The target is an SRPBCC family protein from Cellulomonadaceae, possibly a single domain of it. Its binding site combines a helix near the C-terminus with neighboring loops. Every structure and binding outcome described here is computed, and none has been measured.

Target sequence: MSRHEGTPVAPARTDDAPSRSAHVRRVLPIPATRAWSLLTDVRNHARWVPLTSIDAPPAMVVGDSFTAVSLPQLGRLGLVDTMVLERFDAPHDAPGQAGSPHAPAGVARYVKTGPVLRGWAEVRVRPLGPTHCEVTWVERITLRGVPGLLTDAVSRPLTRAMLHHVLAAVAREIGEPRNDQPSQA

The starting binder is a two-helix miniprotein of 67 residues: MSERRRRRRRELRRARRVVNRTFREALRDADSLAEEDGDDPERMRRNLRRARRFLLRAIDEEERKVR

Backbone model:
């Protein structure tokens, strides 16, 4: 019994509200479990996010942390982004749920705990049948000691640009593997 | 001049290109994001330009150290 089907959700928390975070959504032509493995192995992001190095374990459990450094060429002004895995609920490619709008999404959520960069990131991967999935990536970056409303005007469009770039890079990696990419000379 | 100095210059030029490209994409999206949220697109653009200037100045500072 759900009476929320046409009723918009009231603005909930200011830090988690969609209007204050950046979000990108993309359909990928791979099963949800494969997209999940690609996106949540945070080491893979080093090849998708420009000017960023990542120090992370090969597998993470809730409570583990990793560090990304963007623009390390700037020395002490490099952007250190330390994150703790807060939620890690993998999706299922459940058989027999074809076309169901209720297929549960996998959710990975990271909290930013660095000295300057704060906020959170959340990746959601929802099955769209056995061969496709929908990825939603939501992220908010704030600066310690600065009200979030002041940073959203800069961080939201920059984060959205970065998220679009990352998901486009993932899509290229999936759709154009090693030997079948047509060369249009 | 040393190999390390040349490599660092190349890295800083790459960083400048990436910064400029990323902010260009962000500025292109600012009107759409502000309209979706009912926010002020001119404030968003102004703050983006300020942030870009800060990062480009930081890159300029690092380039001066390797000249």
């Amino acid at each position: 019994m759900s009476r929320h089907e046409g009723t918009p959700v009231a603005p909930a928390r200011t830090d988690d509200a969609p209007s204050r975070s950046a979000h990108v959504r993309r359909v990928l032509p791979i099963p949800a479990t494969r997209a999940w493995s690609l996106l949540t192995d945070v080491r893979n992001h080093a090849r998708w996010v420009p000017l960023t190095s990542i120090d992370a374990p090969p597998a993470m459990v809730v409570g583990d942390s990793f560090t990304a450094v963007s623009l390390p060429q700037l020395g002490r002004l490099g952007l250190v982004d330390t994150m703790v895995l807060e939620r890690f609920d993998a999706p299922h490619d459940a058989p027999g749920q074809a076309g169901s709008p209720h297929a549960p999404a996998g959710v990975a959520r990271y909290v930013k705990t660095g000295p300057v960069l704060r906020g959170w990131a959340e990746v959601r991967v929802r099955p769209l049948g056995p061969t496709h999935c929908e990825v939603t990536w939501v992220e908010r970056i704030t600066l310690r000691g600065v009200p979030g409303l002041l940073t959203d005007a800069v961080s939201r469009p920059l984060t959205r640009a970065m998220l679009h770039h990352v998901l486009a890079a993932v899509a290229r990696e999936i759709g154009e593997p090693r030997n079948d990419q047509p060369s249009q000379a | 001049m040393s190999e390390r100095r040349r490599r660092r210059r190349r890295e800083l030029r790459r960083a400048r290109r990436v910064v400029n490209r990323t902010f260009r994409e962000a500025l292109r999206d600012a009107d759409s994001l502000a309209e979706e949220d009912g926010d002020d697109p001119e404030r968003m653009r102004r703050n983006l330009r300020r942030a870009r200037r800060f990062l480009l100045r930081a890159i300029d500072e690092e380039e001066r150290k390797v000249r």

At the outset, the binder lies against target Ala153, Val154, Arg156, Pro157, Leu158 and Arg160 in the helix, and Pro50, Leu51, Gln73 and Leu74 in the loops. Each variant is built from and compared with the template, meaning the best design so far. Swaps always refer to binder residues.

The first swap is serine 32 to methionine, at a position in the first helix with no steady target contact. Versus the template, this variant is predicted to be the stronger binder, and it becomes the new template. Met32 finds no steady partner either, so contacts do not explain the gain, though methionine may favor the helix more than serine does.

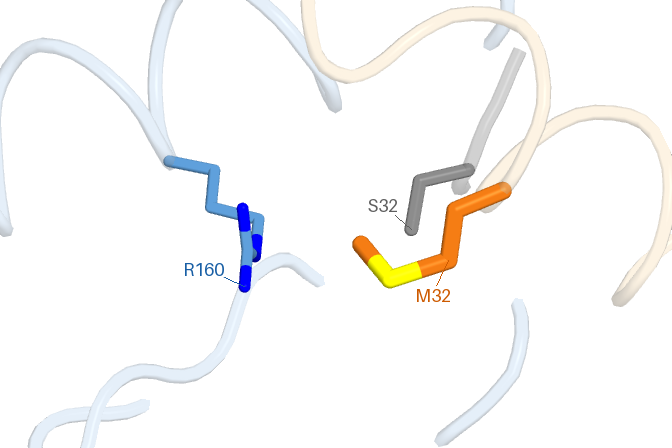
Serine 32 to methionine near target Arg160, with the old side chain gray, the new one orange and target residues blue. Here and below, any dashes link polar atoms that lie close in one sampled model; only those that persist from model to model count as bonds in the text.

Asparagine 47 to valine changes a second-helix residue that has no lasting contact in the current template. The complex is expected to form more readily, and the swap is kept. Val47 rests against target Pro157 and Leu158, a nonpolar patch that plausibly suits it better than an amide. The pose also shifts, bringing binder Met32 to target His164 and binder Leu33 to target Ala161, so the benefit may not be purely local.

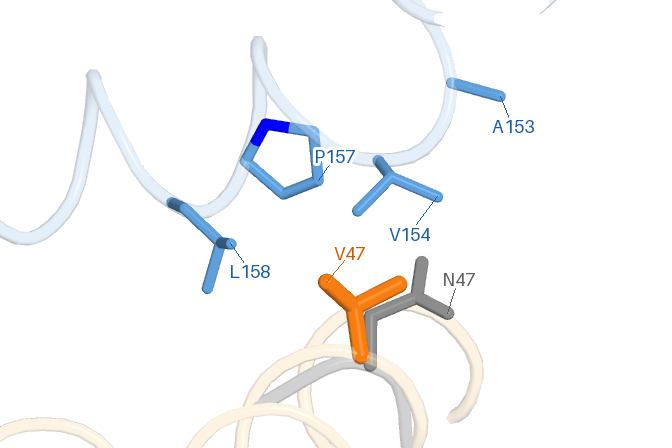
Asparagine 47 to valine beside target Ala153, Val154, Pro157 and Leu158, with the old binder overlaid on the new pose.

Valine 18 to alanine shortens a first-helix side chain that leans on target Leu51. The result is a large loss of predicted affinity, and the template stands. Ala18 still reaches Leu51, but binder Ala15 no longer does. A lone methyl group probably covers this hydrophobic loop too thinly.

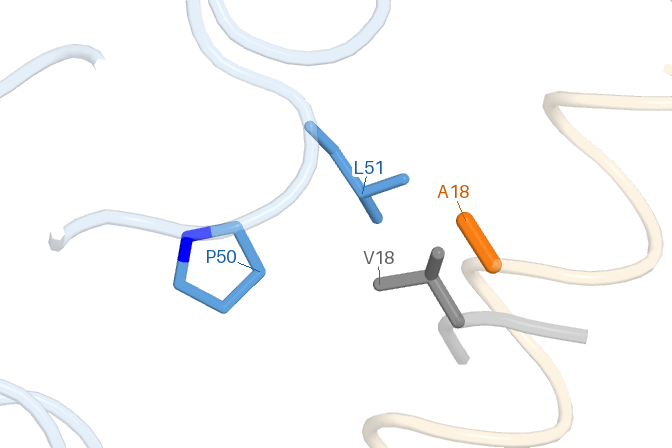
Valine 18 to alanine, with target Pro50 and Leu51.

Next comes leucine 33 to glutamate. The leucine touches target Ala161 and His164 and has a backbone hydrogen bond with Arg160. Bearing this swap, the binder is predicted to bind far less strongly, so leucine stays. Glu33 meets Arg160 and His164, but the hydrogen bond and the Ala161 contact disappear, as does binder Glu36's salt bridge to Arg160. A carboxylate seems ill suited to this spot, even with an arginine nearby.

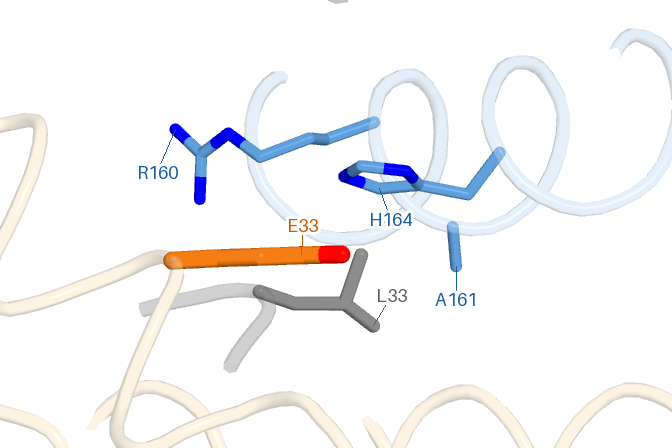
Leucine 33 to glutamate, facing target Arg160, Ala161 and His164.

Another variant pairs leucine 33 to tryptophan with methionine 44 to leucine, the latter at a second-helix contact with target Pro157. Should both be adopted, the modelled hold on the target is much weaker, and neither is kept. Trp33 touches Arg160, Ala161 and His164 without the backbone hydrogen bond, while Leu44 retains Pro157. The indole may be too bulky, but the two effects cannot be separated.

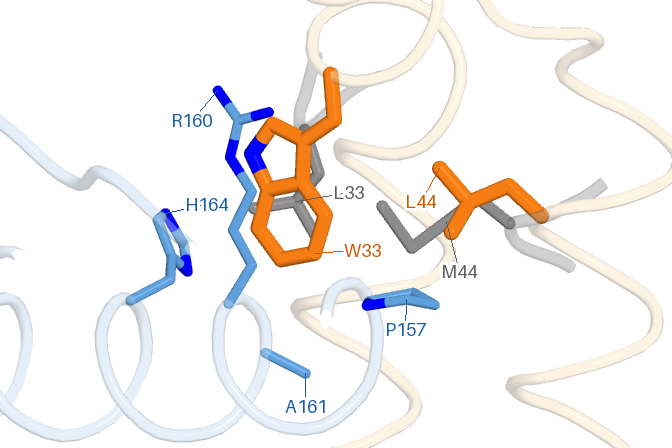
Leucine 33 to tryptophan and methionine 44 to leucine, among target Pro157, Arg160, Ala161 and His164.

Alanine 26 to methionine comes together with alanine 51 to serine. Ala26, in the first helix, only grazes target Ala161, while Ala51, in the second, sits against Leu158. Versus the template, this variant is computed to be the stronger binder, and both swaps carry forward. Met26 reaches target Ala161 and Met162, and Ser51 stays on Leu158. Binder Thr22 also picks up target Pro50 and His165, and binder Phe23 regains Leu158. Methionine filling a nonpolar gap is a plausible reason, although neither swap is tested alone.

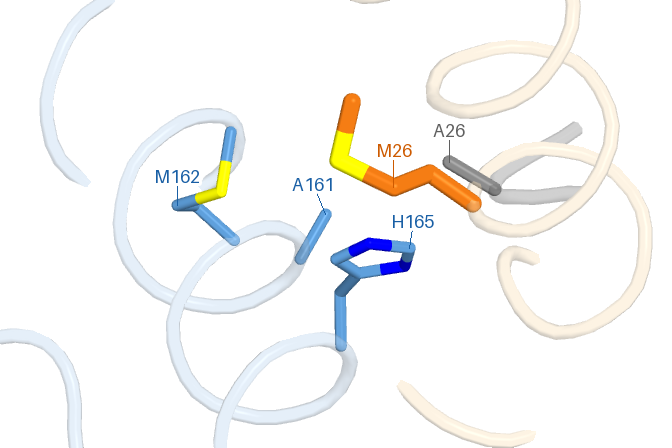
Alanine 26 to methionine, with target Ala161, Met162 and His165.

Glutamate 25 to valine replaces a first-helix residue that lies against target His165 and hydrogen-bonds to it. The complex is expected to form about as readily, leaving the template unchanged. Val25 keeps the contact without the hydrogen bond, which suggests that the bond adds little.

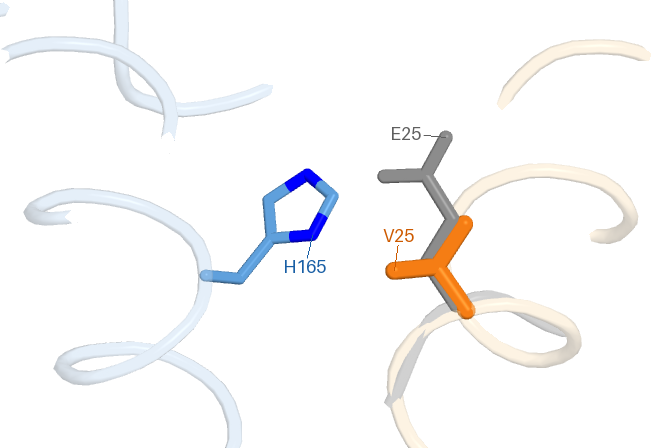
Glutamate 25 to valine beside target His165.

Aspartate 37 to tryptophan alters the end of the first helix, where the aspartate forms salt bridges with target Arg156 and Arg160. Predicted affinity falls sharply, and the swap is dropped. Trp37 presses against target Val24 and Arg160. Its own salt bridges are gone, and binder Leu33 and Glu36 lose their polar links to Arg160. The large ring may be disturbing its neighbors.

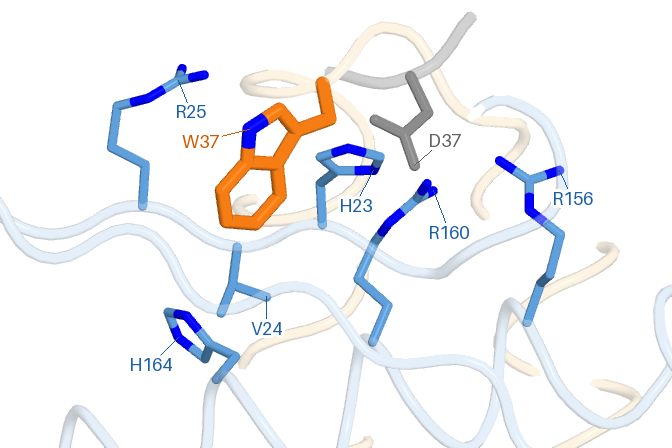
Aspartate 37 to tryptophan, with target residues including Val24, Arg156, Arg160 and His164.

Glutamate 62 to alanine trims a second-helix residue that rests on target Leu74. Bearing this swap, the binder is predicted to bind with similar strength, and the template is retained. Ala62 hardly reaches Leu74, so the longer side chain appears dispensable.

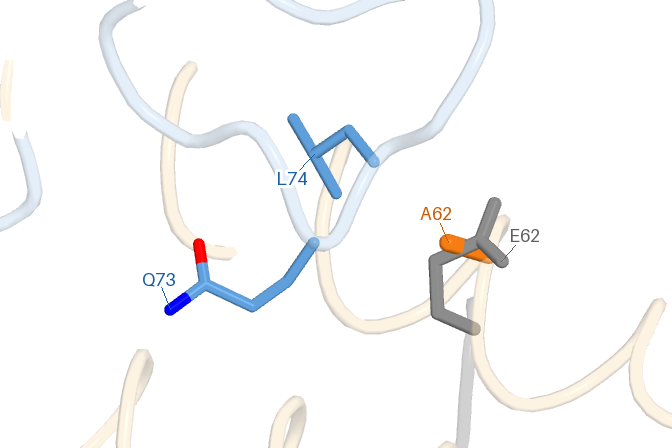
Glutamate 62 to alanine near target Gln73 and Leu74.

Aspartate 60 to asparagine removes a negative charge from a second-helix position without a steady target partner. Should it be adopted, the target is expected to be held about equally tightly, so the template stays. Asn60 also makes no lasting contact, which fits the neutral outcome.

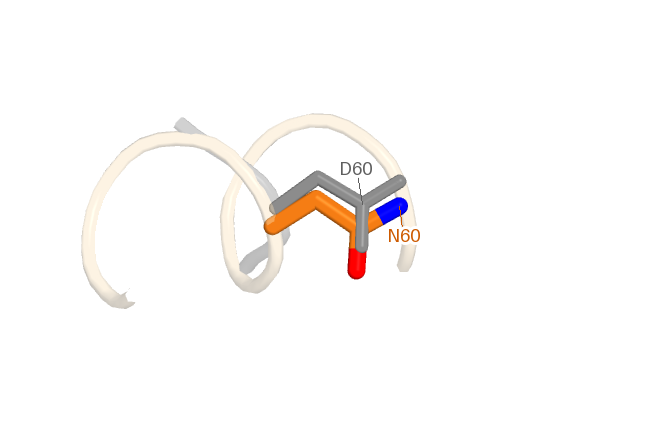
Aspartate 60 to asparagine, with no target residue close enough to draw.

Arginine 64 to alanine removes a positive charge one turn farther along, also away from the target. Versus the template, the variant is predicted to be an equally good binder and is not kept. Ala64 likewise stays out of the interface, where the change presumably goes unfelt.

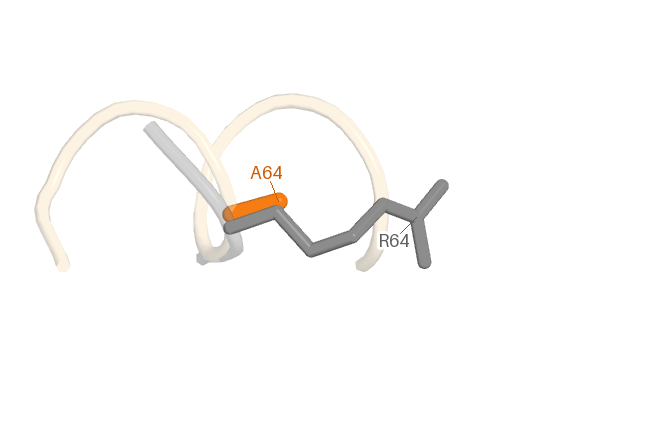
Arginine 64 to alanine, with no target residue near enough to show.

Aspartate 39 to glutamate lengthens a residue in the binder's connecting loop that forms a salt bridge with target Arg156. The modelled complex forms about as readily, and aspartate remains. Glu39 preserves the bridge, suggesting that either acid can span the distance.

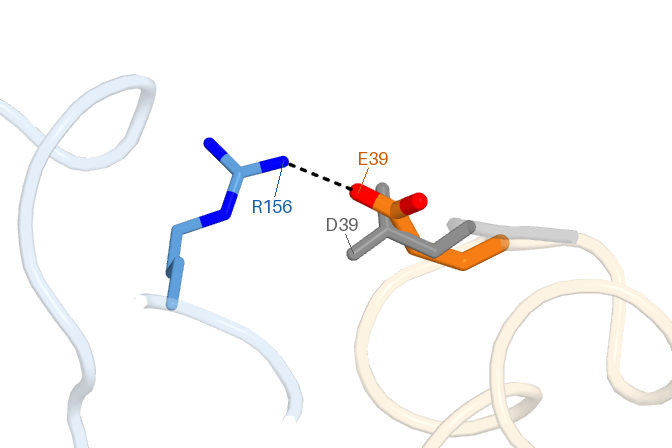
Aspartate 39 to glutamate opposite target Arg156.

Leucine 33 to valine is then combined with aspartate 39 to glutamate. In the template, Leu33 touches target Arg160, Ala161 and His164, and Asp39 pairs with Arg156. Predicted affinity is roughly level, and the template holds. Glu39 keeps its salt bridge. Val33 gives up Ala161 but retains the other contacts and the backbone hydrogen bond to Arg160, which both glutamate and tryptophan lacked. A modest aliphatic side chain seems to be what fits here.

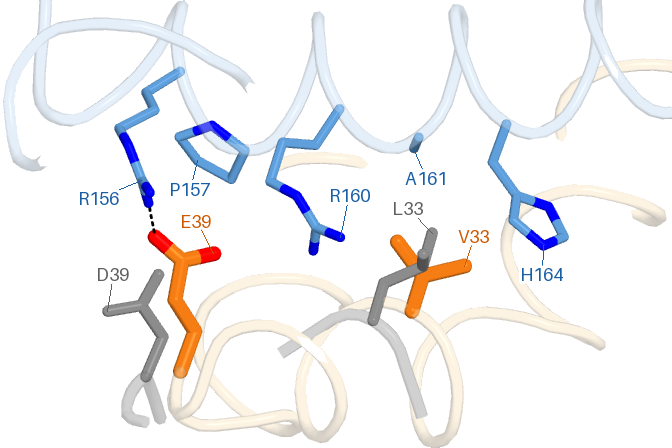
Leucine 33 to valine and aspartate 39 to glutamate, with target Arg156, Pro157, Arg160, Ala161 and His164.

Arginine 9 to leucine, at a first-helix position with no steady contact, is also tried with aspartate 39 to glutamate at the Arg156 bridge. Bearing both, the binder has essentially unchanged computed strength, and neither is kept. Leu9 finds no partner and Glu39 maintains the bridge, so the interface has little reason to respond.

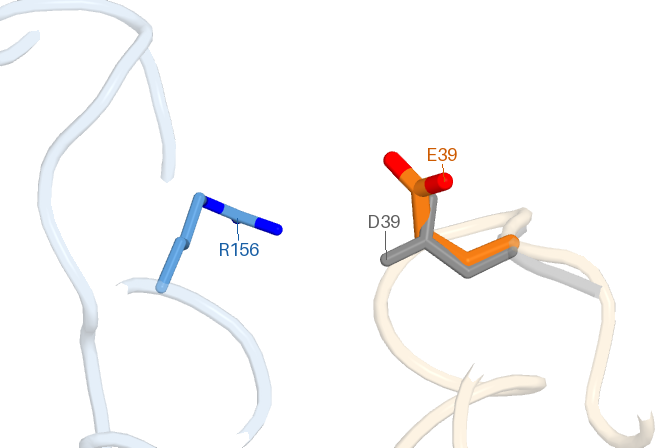
Aspartate 39 to glutamate in this double variant, beside target Arg156.

Aspartate 37 to glycine is paired with arginine 43 to histidine. Asp37 bridges target Arg156 and Arg160, while Arg43, in the second helix, just brushes target Ala153. Should both be adopted, the predicted grip is about the same, and the template stays. Gly37 scarcely contacts either arginine, and His43 hydrogen-bonds to the backbone of Ala153. That bond might offset the missing salt bridges. Alternatively, the bridges matter little, and tryptophan's problem at position 37 is mainly its bulk.

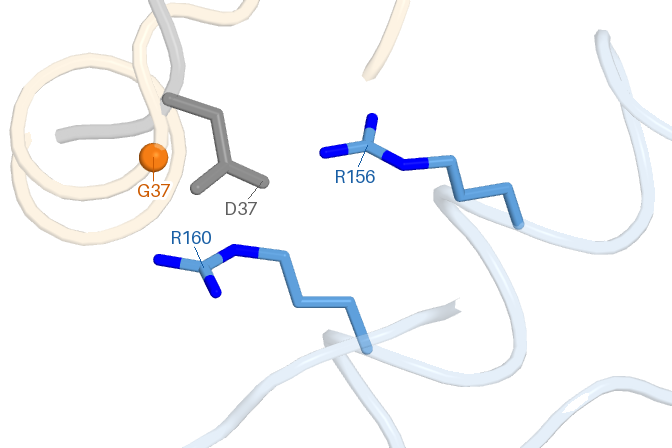
Aspartate 37 to glycine, with target Arg156 and Arg160.

The best design overall carries serine 32 to methionine, asparagine 47 to valine, alanine 26 to methionine and alanine 51 to serine. It is predicted to bind far better than the starting design, with a confidently modelled interface.

Its sequence is: MSERRRRRRRELRRARRVVNRTFREMLRDADMLAEEDGDDPERMRRVLRRSRRFLLRAIDEEERKVR

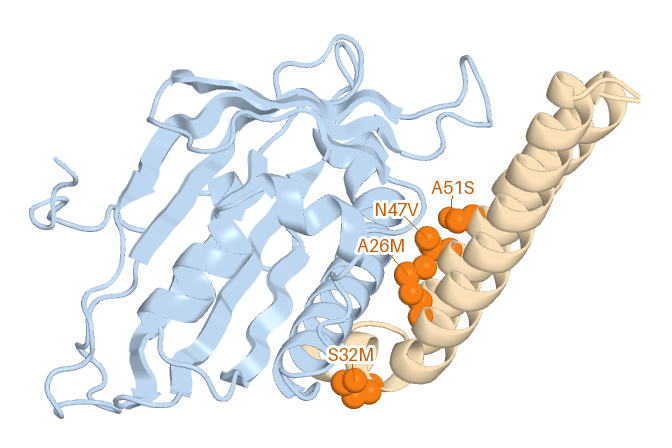
The whole final complex, with the target pale blue, the binder pale orange and side chains that differ from the start shown as orange spheres.

The predictions favor a binder that covers the target's nonpolar surfaces with medium-sized hydrophobic side chains. That means valine rather than alanine at binder position 18 against target Leu51, valine at 47 against Val154 and Pro157, and leucine or valine at 33 beside Arg160 and His164. Methionine at 26, over target Ala161 and Met162, is favored in combination with serine at 51, and methionine at 32 helps for reasons the contacts leave open.

The polar contacts look more forgiving. Either acid at binder position 39 pairs with target Arg156, and positions 25, 60, 62 and 64 tolerate the swaps tried. The predictions argue against shrinking Val18, putting glutamate at 33 or placing tryptophan at 37, and probably against tryptophan at 33 as well.